Swapping side chains on a nanobody against glutathione S-transferase 1

A lysine on a beta strand placed a positive charge in the middle of this site on glutathione S-transferase 1 from Enterobius vermicularis. Acidic residues lay nearby, and a helical stretch formed one flank. All structures here were modeled, so every effect on binding should be read as a prediction, not a measurement.

Target sequence: MPHYKLVYFNIRALGEGIRLLFAYSGTQFEDVRISREEWPNLKPTMPFKQIPILDVDGIIIPQSAAICRYLGKQFGLVPECPIEAALVDAVFDAHKDFYTASAPYLKIVYGYIEGDKDKQLKECAIPARDKYFPGLVQFLKNADSGYLVGKKITWADIYIADHLTTIEECFPNMFDGYPKVKEFCERILEIPQLKKWIQERPKVPY

Starting nanobody: QVQLVESGGGLVQVGGSLRLSCVVSGSVSNILMIGWYRQAPGKRREMVADIYSNGRIDYAGSVKGRFTISRDNAKKTSYLQMNNVKPEDTGVYYCRLWAAGDYWGQGTQVTVSS

Modelled complex:
Amino acid sequence: MPHYKLVYFNIRALGEGIRLLFAYSGTQFEDVRISREEWPNLKPTMPFKQIPILDVDGIIIPQSAAICRYLGKQFGLVPECPIEAALVDAVFDAHKDFYTASAPYLKIVYGYIEGDKDKQLKECAIPARDKYFPGLVQFLKNADSGYLVGKKITWADIYIADHLTTIEECFPNMFDGYPKVKEFCERILEIPQLKKWIQERPKVPY
Amino acid sequence: QVQLVESGGGLVQVGGSLRLSCVVSGSVSNILMIGWYRQAPGKRREMVADIYSNGRIDYAGSVKGRFTISRDNAKKTSYLQMNNVKPEDTGVYYCRLWAAGDYWGQGTQVTVSS
């Protein structure tokens, strides 16, 4: 069994879905939470000057999506069917597009930039949600399993359910008009291993 | 330039003890992490222990309770105390450093004999 070290900030954001993959599989990992004071000194060490990274016995894997795909394969959370695997990648890429489109709003709410949060909610975050969530509803309907793709849970179910629930904490009425997306997030996060992690994890703003 | 020099390796009997040292030389500030890794013949490298500037320590499950990592910041040195050694502890032990870069030492051989 490799030694896994996840290096990220003490926040959920792009790292928590990865932590939940470990929790789901019952695999031990070193959960390294870097402070903002430590980050400038660590940053030049990182392959793309970014975190999260996953260190596997001294080999650094960067990029949160790549980390999730690697762990998904290790933990049996990637479909064997190539078309289903592509659909998992597609729904995750759509999630990244939603996150990127929502960033003008999220950066203000998280305190990284100044700006008009009400304007950015209306002009960026809500339109991004309305572009993305209908697709999620269709993925859930097509799978007809409670999961986004196929009949078995995938890494994308875990990552997306966590990240949407985190964003919802600062996105008023995010699930209004989309009860199936809310139900999906709740269903995934009520899985016993994930629920246990969520109850025991450090309490952080986002 | 930053250099890591491991020492203290050698032959040790099963159940015995050995202490490894890693000295960091060169212009280094803000050391975040010092770690120990090992590689047995024909096997991939594996993490053994690491210690962070904030005092966090982690161990591989195979060595927990038997090995102790420590650091002396004044001497820029890390120690790995290996107690109750087993044949599977045989290998080359490498020091690793995170300090505005990811640095590795050349390694020191540990051989556990019965």
């Amino acid at each position: 069994m490799p030694h896994y070290k996840l290096v990220y900030f003490n926040i959920r954001a792009l790292g928590e879905g990865i932590r939940l993959l470990f929790a789901y599989s019952g695999t031990q990992f070193e959960d390294v939470r870097i402070s903002r004071e430590e980050w400038p000194n660590l940053k030049p060490t990182m392959p793309f000057k970014q975190i999260p990274i996953l260190d596997v016995d001294g080999i650094i894997i960067p990029q949160s999506a790549a980390i999730c795909r690697y762990l998904g394969k290790q933990f049996g959370l990637v479909p064997e069917c190539p078309i289903e695997a592509a659909l998992v990648d597609a729904v995750f890429d759509a999630h990244k597009d939603f996150y990127t489109a929502s960033a003008p709003y999220l950066k203000i709410v998280y305190g990284y930039i100044e700006g008009d949060k009400d304007k950015q909610l209306k002009e960026c975050a809500i339109p991004a949600r309305d572009k993305y969530f209908p697709g999620l509803v269709q993925f859930l309907k097509n799978a007809d399993s409670g999961y986004l793709v196929g009949k078995k849970i995938t890494w994308a179910d875990i990552y997306i359910a966590d990240h949407l629930t985190t964003i919802e904490e600062c996105f008023p009425n995010m699930f209004d008009g989309y009860p199936k997306v809310k139900e999906f997030c709740e269903r995934i996060l009520e899985i016993p291993q994930l629920k246990k992690w969520i109850q025991e994890r450090p309490k952080v703003p986002y | 330039q930053v250099q890591l020099v491991e020492s203290g390796g050698g032959l040790v009997q099963v159940g015995g003890s050995l202490r490894l040292s890693c000295v960091v030389s060169g212009s280094v500030s803000n050391i975040l992490m010092i770690g120990w890794y090992r590689q047995a013949p024909g096997k991939r490298r594996e993490m053994v222990a690491d210690i962070y500037s904030n005092g966090r320590i982690d161990y591989a499950g195979s060595v927990k309770g038997r090995f102790t990592i420590s650091r002396d910041n004044a001497k820029k040195t890390s120690y790995l105390q290996m107690n109750n050694v087993k044949p599977e502890d045989t290998g080359v032990y490498y020091c690793r450093l995170w300090a505005a870069g990811d640095y590795w030492g050349q390694g020191t051989q540990v051989t556990v004999s019965s």

Residues are numbered sequentially along each chain, not by an antibody scheme. Every swap was made in the nanobody, and each candidate was compared with the parent sequence, meaning the best design up to that point.

The first candidate carried D50P. Asp50, in CDR2, formed a salt bridge with the target's Lys5 while lying near the like charge of its Glu30. This binder was predicted to bind far more weakly than the parent sequence. No reliable complex emerged. Proline cannot pair with lysine and tends to distort a strand, and either effect could have been responsible.

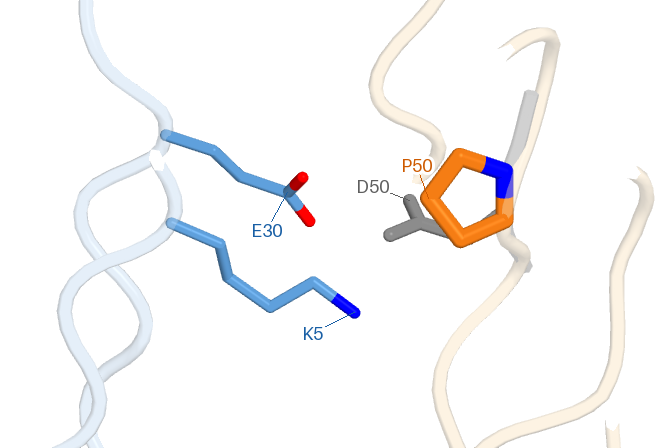
D50P on the parent's pose, with the old side chain gray, the new one orange and the target's Lys5 and Glu30 blue. Each close-up shows one of several predicted models, with close polar atoms joined by dashes; the description keeps to bonds found in a majority of the models.

Next came N30H with R56L. Asn30, in CDR1, rested against the target's Asn41, and Arg56, in CDR2, grazed its Glu30, Asp31 and Val32. Upon these swaps, the complex was predicted to form far less readily. The model found no convincing placement, leaving the cause open, although removing a positive charge beside acidic target residues may have hurt.

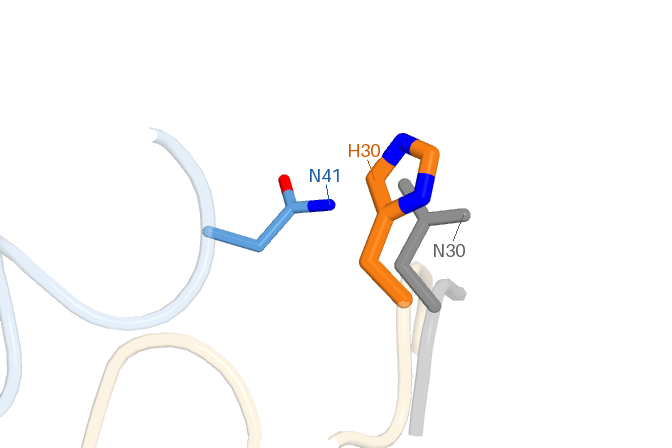
N30H on the parent's pose, beside the target's Asn41.

R56E was then paired with R96P. Besides the lightly engaged Arg56, this replaced Arg96 of CDR3, which formed a salt bridge with the target's Asp55, lay against Gly58 and sat near the positive Lys5. The variant was expected to bind the target far worse. Its position was uncertain. Losing the bridge, constraining the backbone and adding an acid near other acids were all plausible causes.

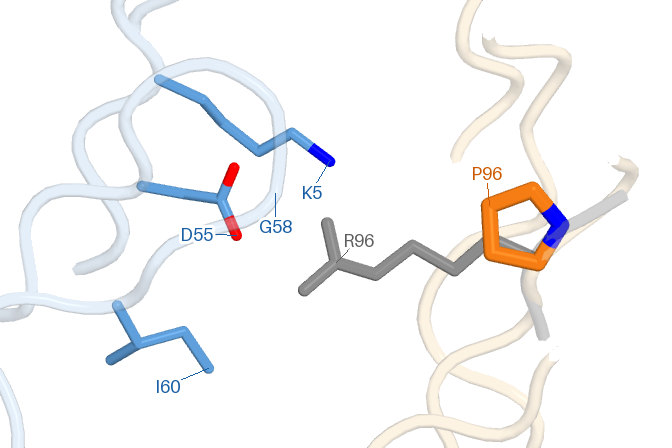
R96P on the parent's pose, near the target's Lys5, Asp55, Gly58 and Ile60.

Another candidate combined N30H and R56L with D58Y. Asp58, in CDR2, pressed against the target's Glu30, one negative charge beside another. This binder was predicted to bind far more strongly and became the parent sequence. Tyr58 lay against Glu30, His30 hydrogen-bonded to the target's Asn41, and Leu56 made no lasting contact. The hydrogen bond to the target's Lys5 passed from the binder's Tyr52 to Tyr37, while Trp98 lost touch with Lys5 and Leu42. Since the other two swaps had fared poorly without it, D58Y made the difference in this background, probably by keeping the contact while removing the repulsion.

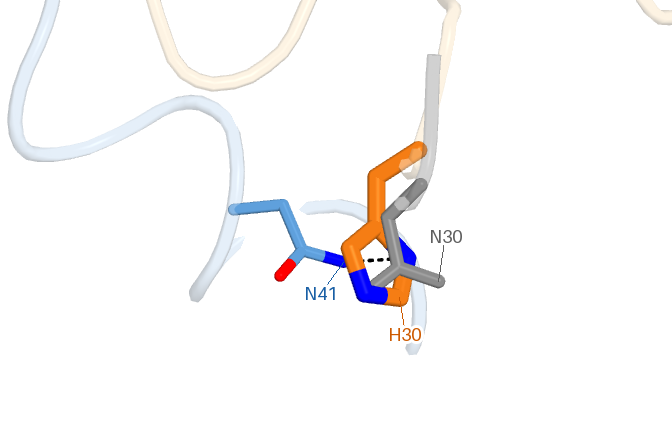
N30H beside the target's Asn41.

W98F changed a CDR3 tryptophan that by then leaned only on the target's Val7. Upon this swap, the modeled complex formed more readily, and Phe98 was carried forward. The smaller ring settled against the target's Thr45, Met46 and Ile60. The backbone of the binder's Ala99 and Gly101 gained hydrogen bonds to Thr45, and its Leu32 reached the target's Ile34. Phenylalanine probably fitted this largely nonpolar patch better, letting the loop lie closer.

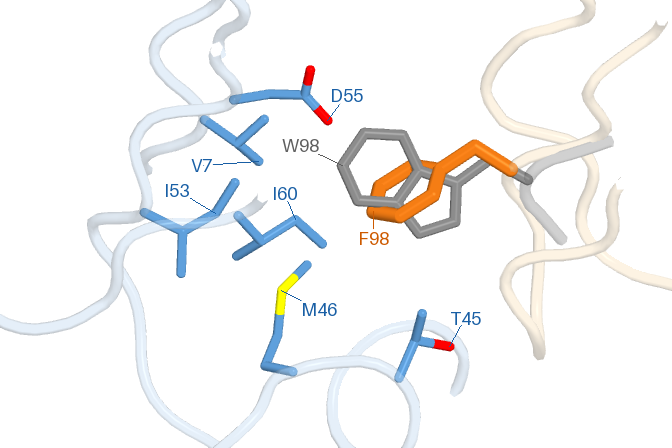
W98F among the target's Val7, Thr45, Met46, Ile53, Asp55 and Ile60.

H30N, Y52F and A100G were tried together. His30 hydrogen-bonded to the target's Asn41, Tyr52 in CDR2 now hydrogen-bonded to its Glu30 and covered Val32, and Ala100 in CDR3 only brushed Asn41 and Thr45. The variant was predicted to bind far worse. No dependable structure resulted, and no single swap could be blamed, though Phe52 lacked the hydroxyl that had bonded to Glu30.

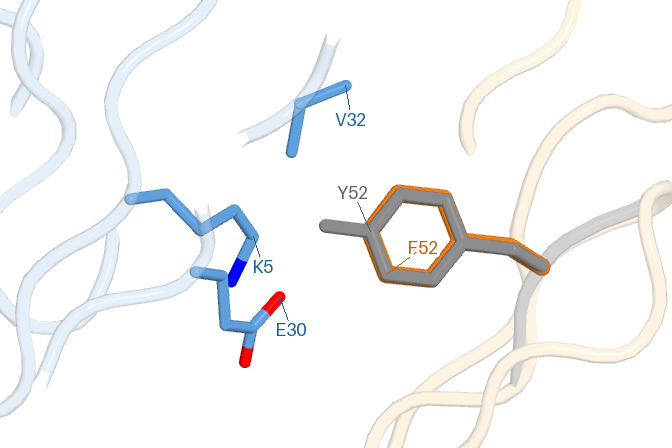
Y52F on the parent's pose, near the target's Lys5, Glu30 and Val32.

F98Y and A100H altered Phe98, seated on the target's Thr45, Met46 and Ile60, and the loosely engaged Ala100. This binder was expected to bind far more weakly than the parent sequence. It could not be placed with confidence. A hydroxyl in the nonpolar patch or a bulky ring beside the helix may have displaced CDR3.

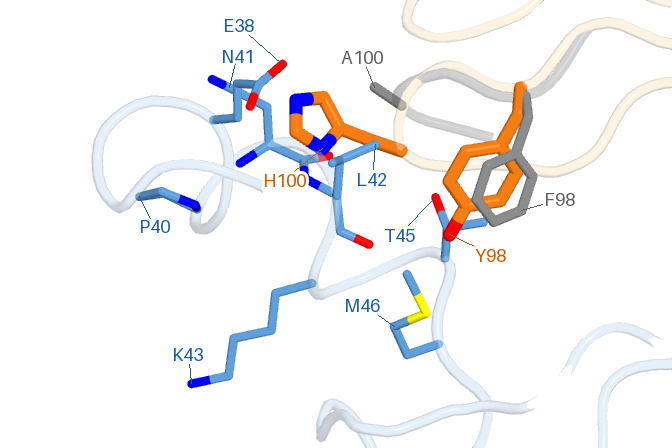
F98Y and A100H on the parent's pose, near the target's Asn41, Leu42, Thr45 and Met46.

The next pair was L32F and R96G. Leu32, in CDR1, nestled against the target's Ile34 and Leu42, while Arg96 still bridged to its Asp55. Upon these swaps, the complex was predicted to form far less readily. There was no trustworthy model to inspect. As in the earlier candidate lacking Arg96, the lost salt bridge was a suspect, but crowding by Phe32 was also possible.

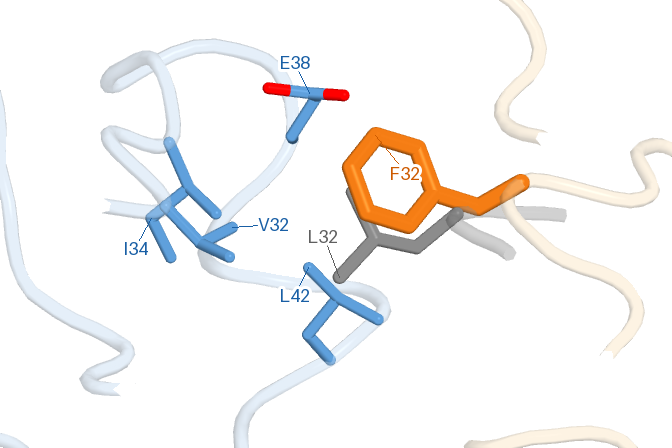
L32F on the parent's pose, near the target's Val32, Ile34, Glu38 and Leu42.

G101E and D102L changed neighbors in CDR3. Gly101 hydrogen-bonded through its backbone to the target's Thr45, and Asp102 skimmed Thr45 and Ile60. The variant was computed to bind far worse. Its binding mode was unresolved. Glycine permits backbone angles that other residues resist, so glutamate may have bent the loop away, though D102L could have contributed.

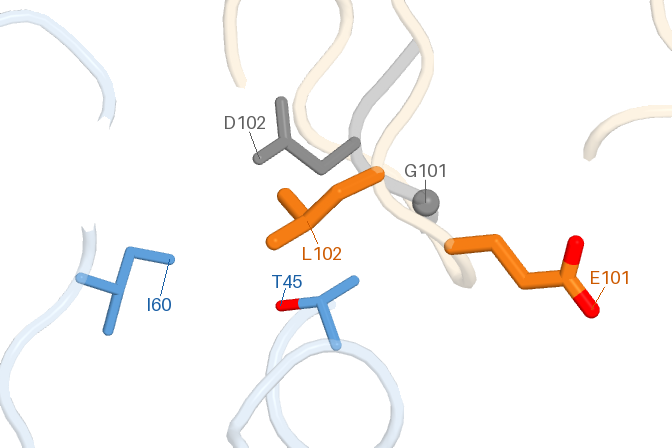
G101E and D102L near the target's Thr45 and Ile60.

Y52F was then evaluated alone, removing only the hydroxyl that bonded to the target's Glu30 from the ring lying on Val32. This binder was predicted to bind far more weakly. Phe52 still touched the target's Lys5, Glu30 and Val32, but the hydrogen bond was gone. Packing apparently could not replace a polar partner for the glutamate, and this swap might alone have explained the earlier triple variant containing it.

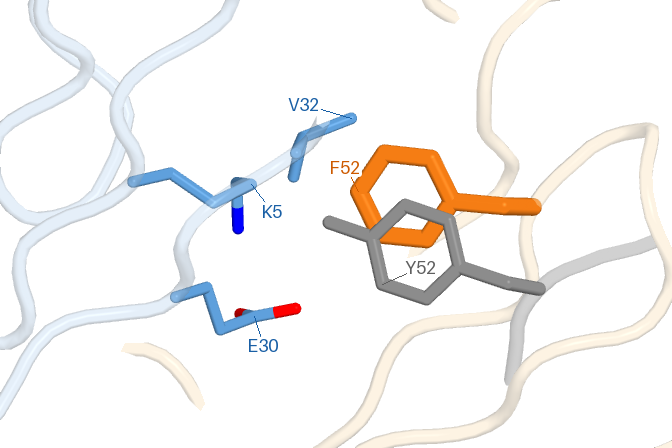
Y52F beside the target's Lys5, Glu30 and Val32.

A99G and A100S followed. Ala99 made a backbone hydrogen bond to the target's Thr45, while Ala100 had little contact. Upon these swaps, the modeled complex formed more readily, and both entered the parent sequence. Gly99 kept the bond, and the backbone of Ser100 also bonded to Thr45. The binder's His30 switched its hydrogen bond from the target's Asn41 to Glu38 and met Leu42, while its Tyr37 packed against the target's Gly58. A more pliable loop may have fitted the helix more closely.

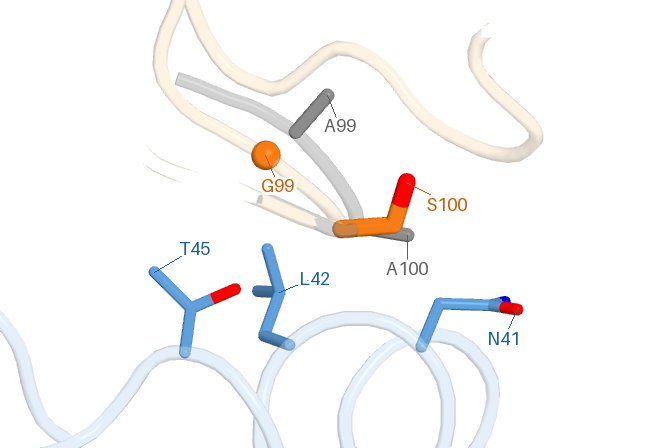
A99G and A100S near the target's Asn41, Leu42 and Thr45.

D50G removed the side chain that lay against the target's Lys5 and Glu30 and formed a salt bridge with the lysine. The variant was predicted to bind far worse. No clear complex was obtained. Proline and glycine, opposites in flexibility, had both fared badly here, suggesting that the bridge outweighed any repulsion from Glu30.

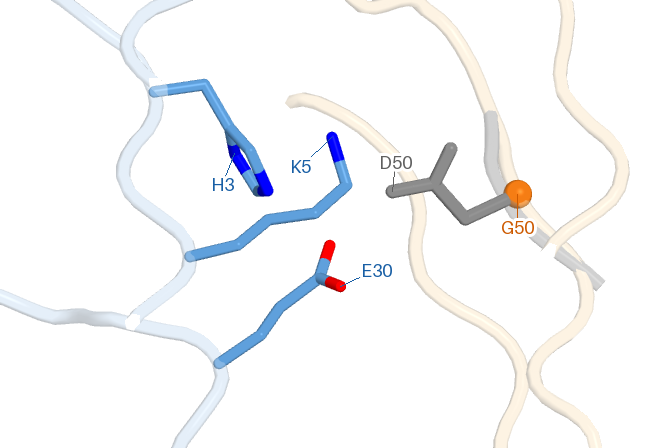
D50G on the parent's pose, near the target's His3, Lys5 and Glu30.

G99A restored a methyl group where the backbone bonded to the target's Thr45, leaving Ser100 in place. This binder was expected to bind more weakly than the parent sequence. The backbone bond survived, but the binder's His30 returned to the target's Asn41 and lost Glu38 and Leu42. Glycine therefore seemed to help in its own right, perhaps through the overall seating of the nanobody.

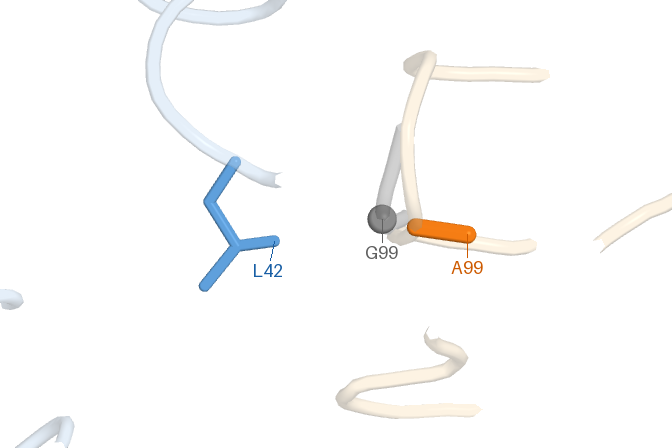
G99A near the target's Leu42.

L32F, Y52S and Y58D came together. Leu32 touched the target's Ile34 and Leu42, Tyr52 bonded to its Glu30 and covered Val32, and Tyr58 rested on Glu30. Upon these swaps, the complex was predicted to form far less readily. Phe32 added contact with the target's Val32, but Ser52 hardly reached Glu30, and Asp58 brought back the repulsion despite a hydrogen bond to the target's His3. The binder's His30 also lost Glu38 and Leu42, and its Tyr37 lost the bond to Lys5. Earlier results made the two lost tyrosines the likeliest causes.

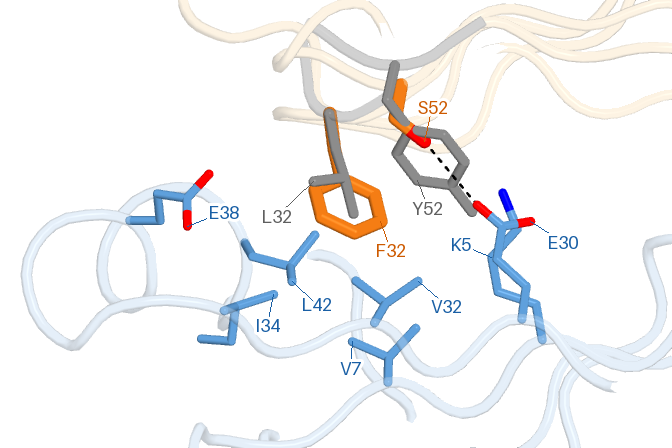
L32F and Y52S near the target's Lys5, Glu30, Val32, Ile34 and Leu42.

H30R replaced the histidine that bonded to the target's Glu38 and lay against Asn41 and Leu42. The variant was predicted to bind worse. Arg30 kept only the contact with Asn41, and a new bond from the binder's Ser100 to that residue's backbone did not compensate. Although arginine could in principle pair with Glu38, the compact histidine ring apparently fitted better.

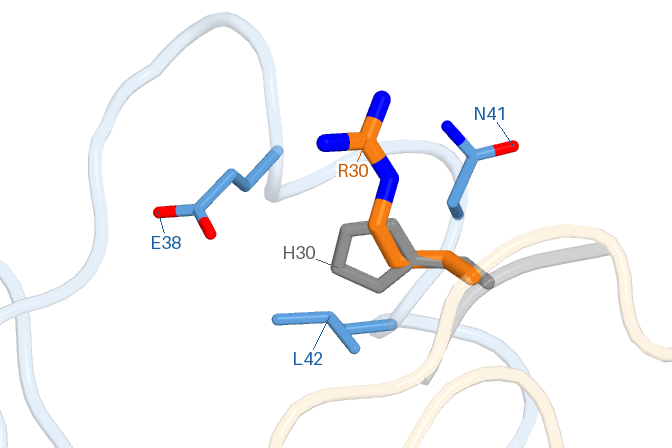
H30R near the target's Glu38, Asn41 and Leu42.

The best design overall carried N30H, R56L, D58Y, W98F, A99G and A100S. It had a confidently modeled interface and was predicted to bind far better than the starting nanobody.

Final sequence: QVQLVESGGGLVQVGGSLRLSCVVSGSVSHILMIGWYRQAPGKRREMVADIYSNGLIYYAGSVKGRFTISRDNAKKTSYLQMNNVKPEDTGVYYCRLFGSGDYWGQGTQVTVSS

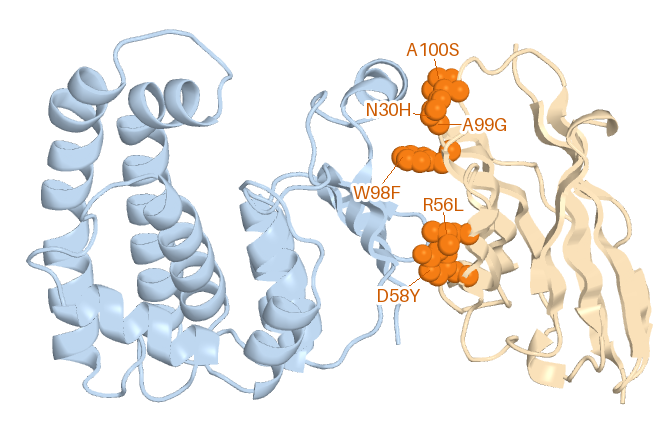
The whole final complex, with the target pale blue, the binder pale orange and the side chains changed from the start as orange spheres.

Along the target's strands, the predictions favored matched charges: the binder's Asp50 for Lys5 and, less certainly, Arg96 for Asp55. The target's Glu30 was best served by a hydrogen bond from Tyr52 and a neutral neighbor in Tyr58. The binder's framework added support, with Tyr37 at the target's Lys5, Met47 at His3 and Asp57, and Trp104 at Gly58.

On the helical flank, the predictions favored His30 against the target's Glu38, Leu32 on its Ile34 and Leu42, and Phe98 on its Met46 and Ile60, followed by small residues, Gly99, Ser100 and Gly101, whose backbone could bond to Thr45. They argued against losing the acid at binder position 50 or the hydroxyl at 52, placing an acid at 58 or arginine at 30, and adding bulk to the tip of CDR3.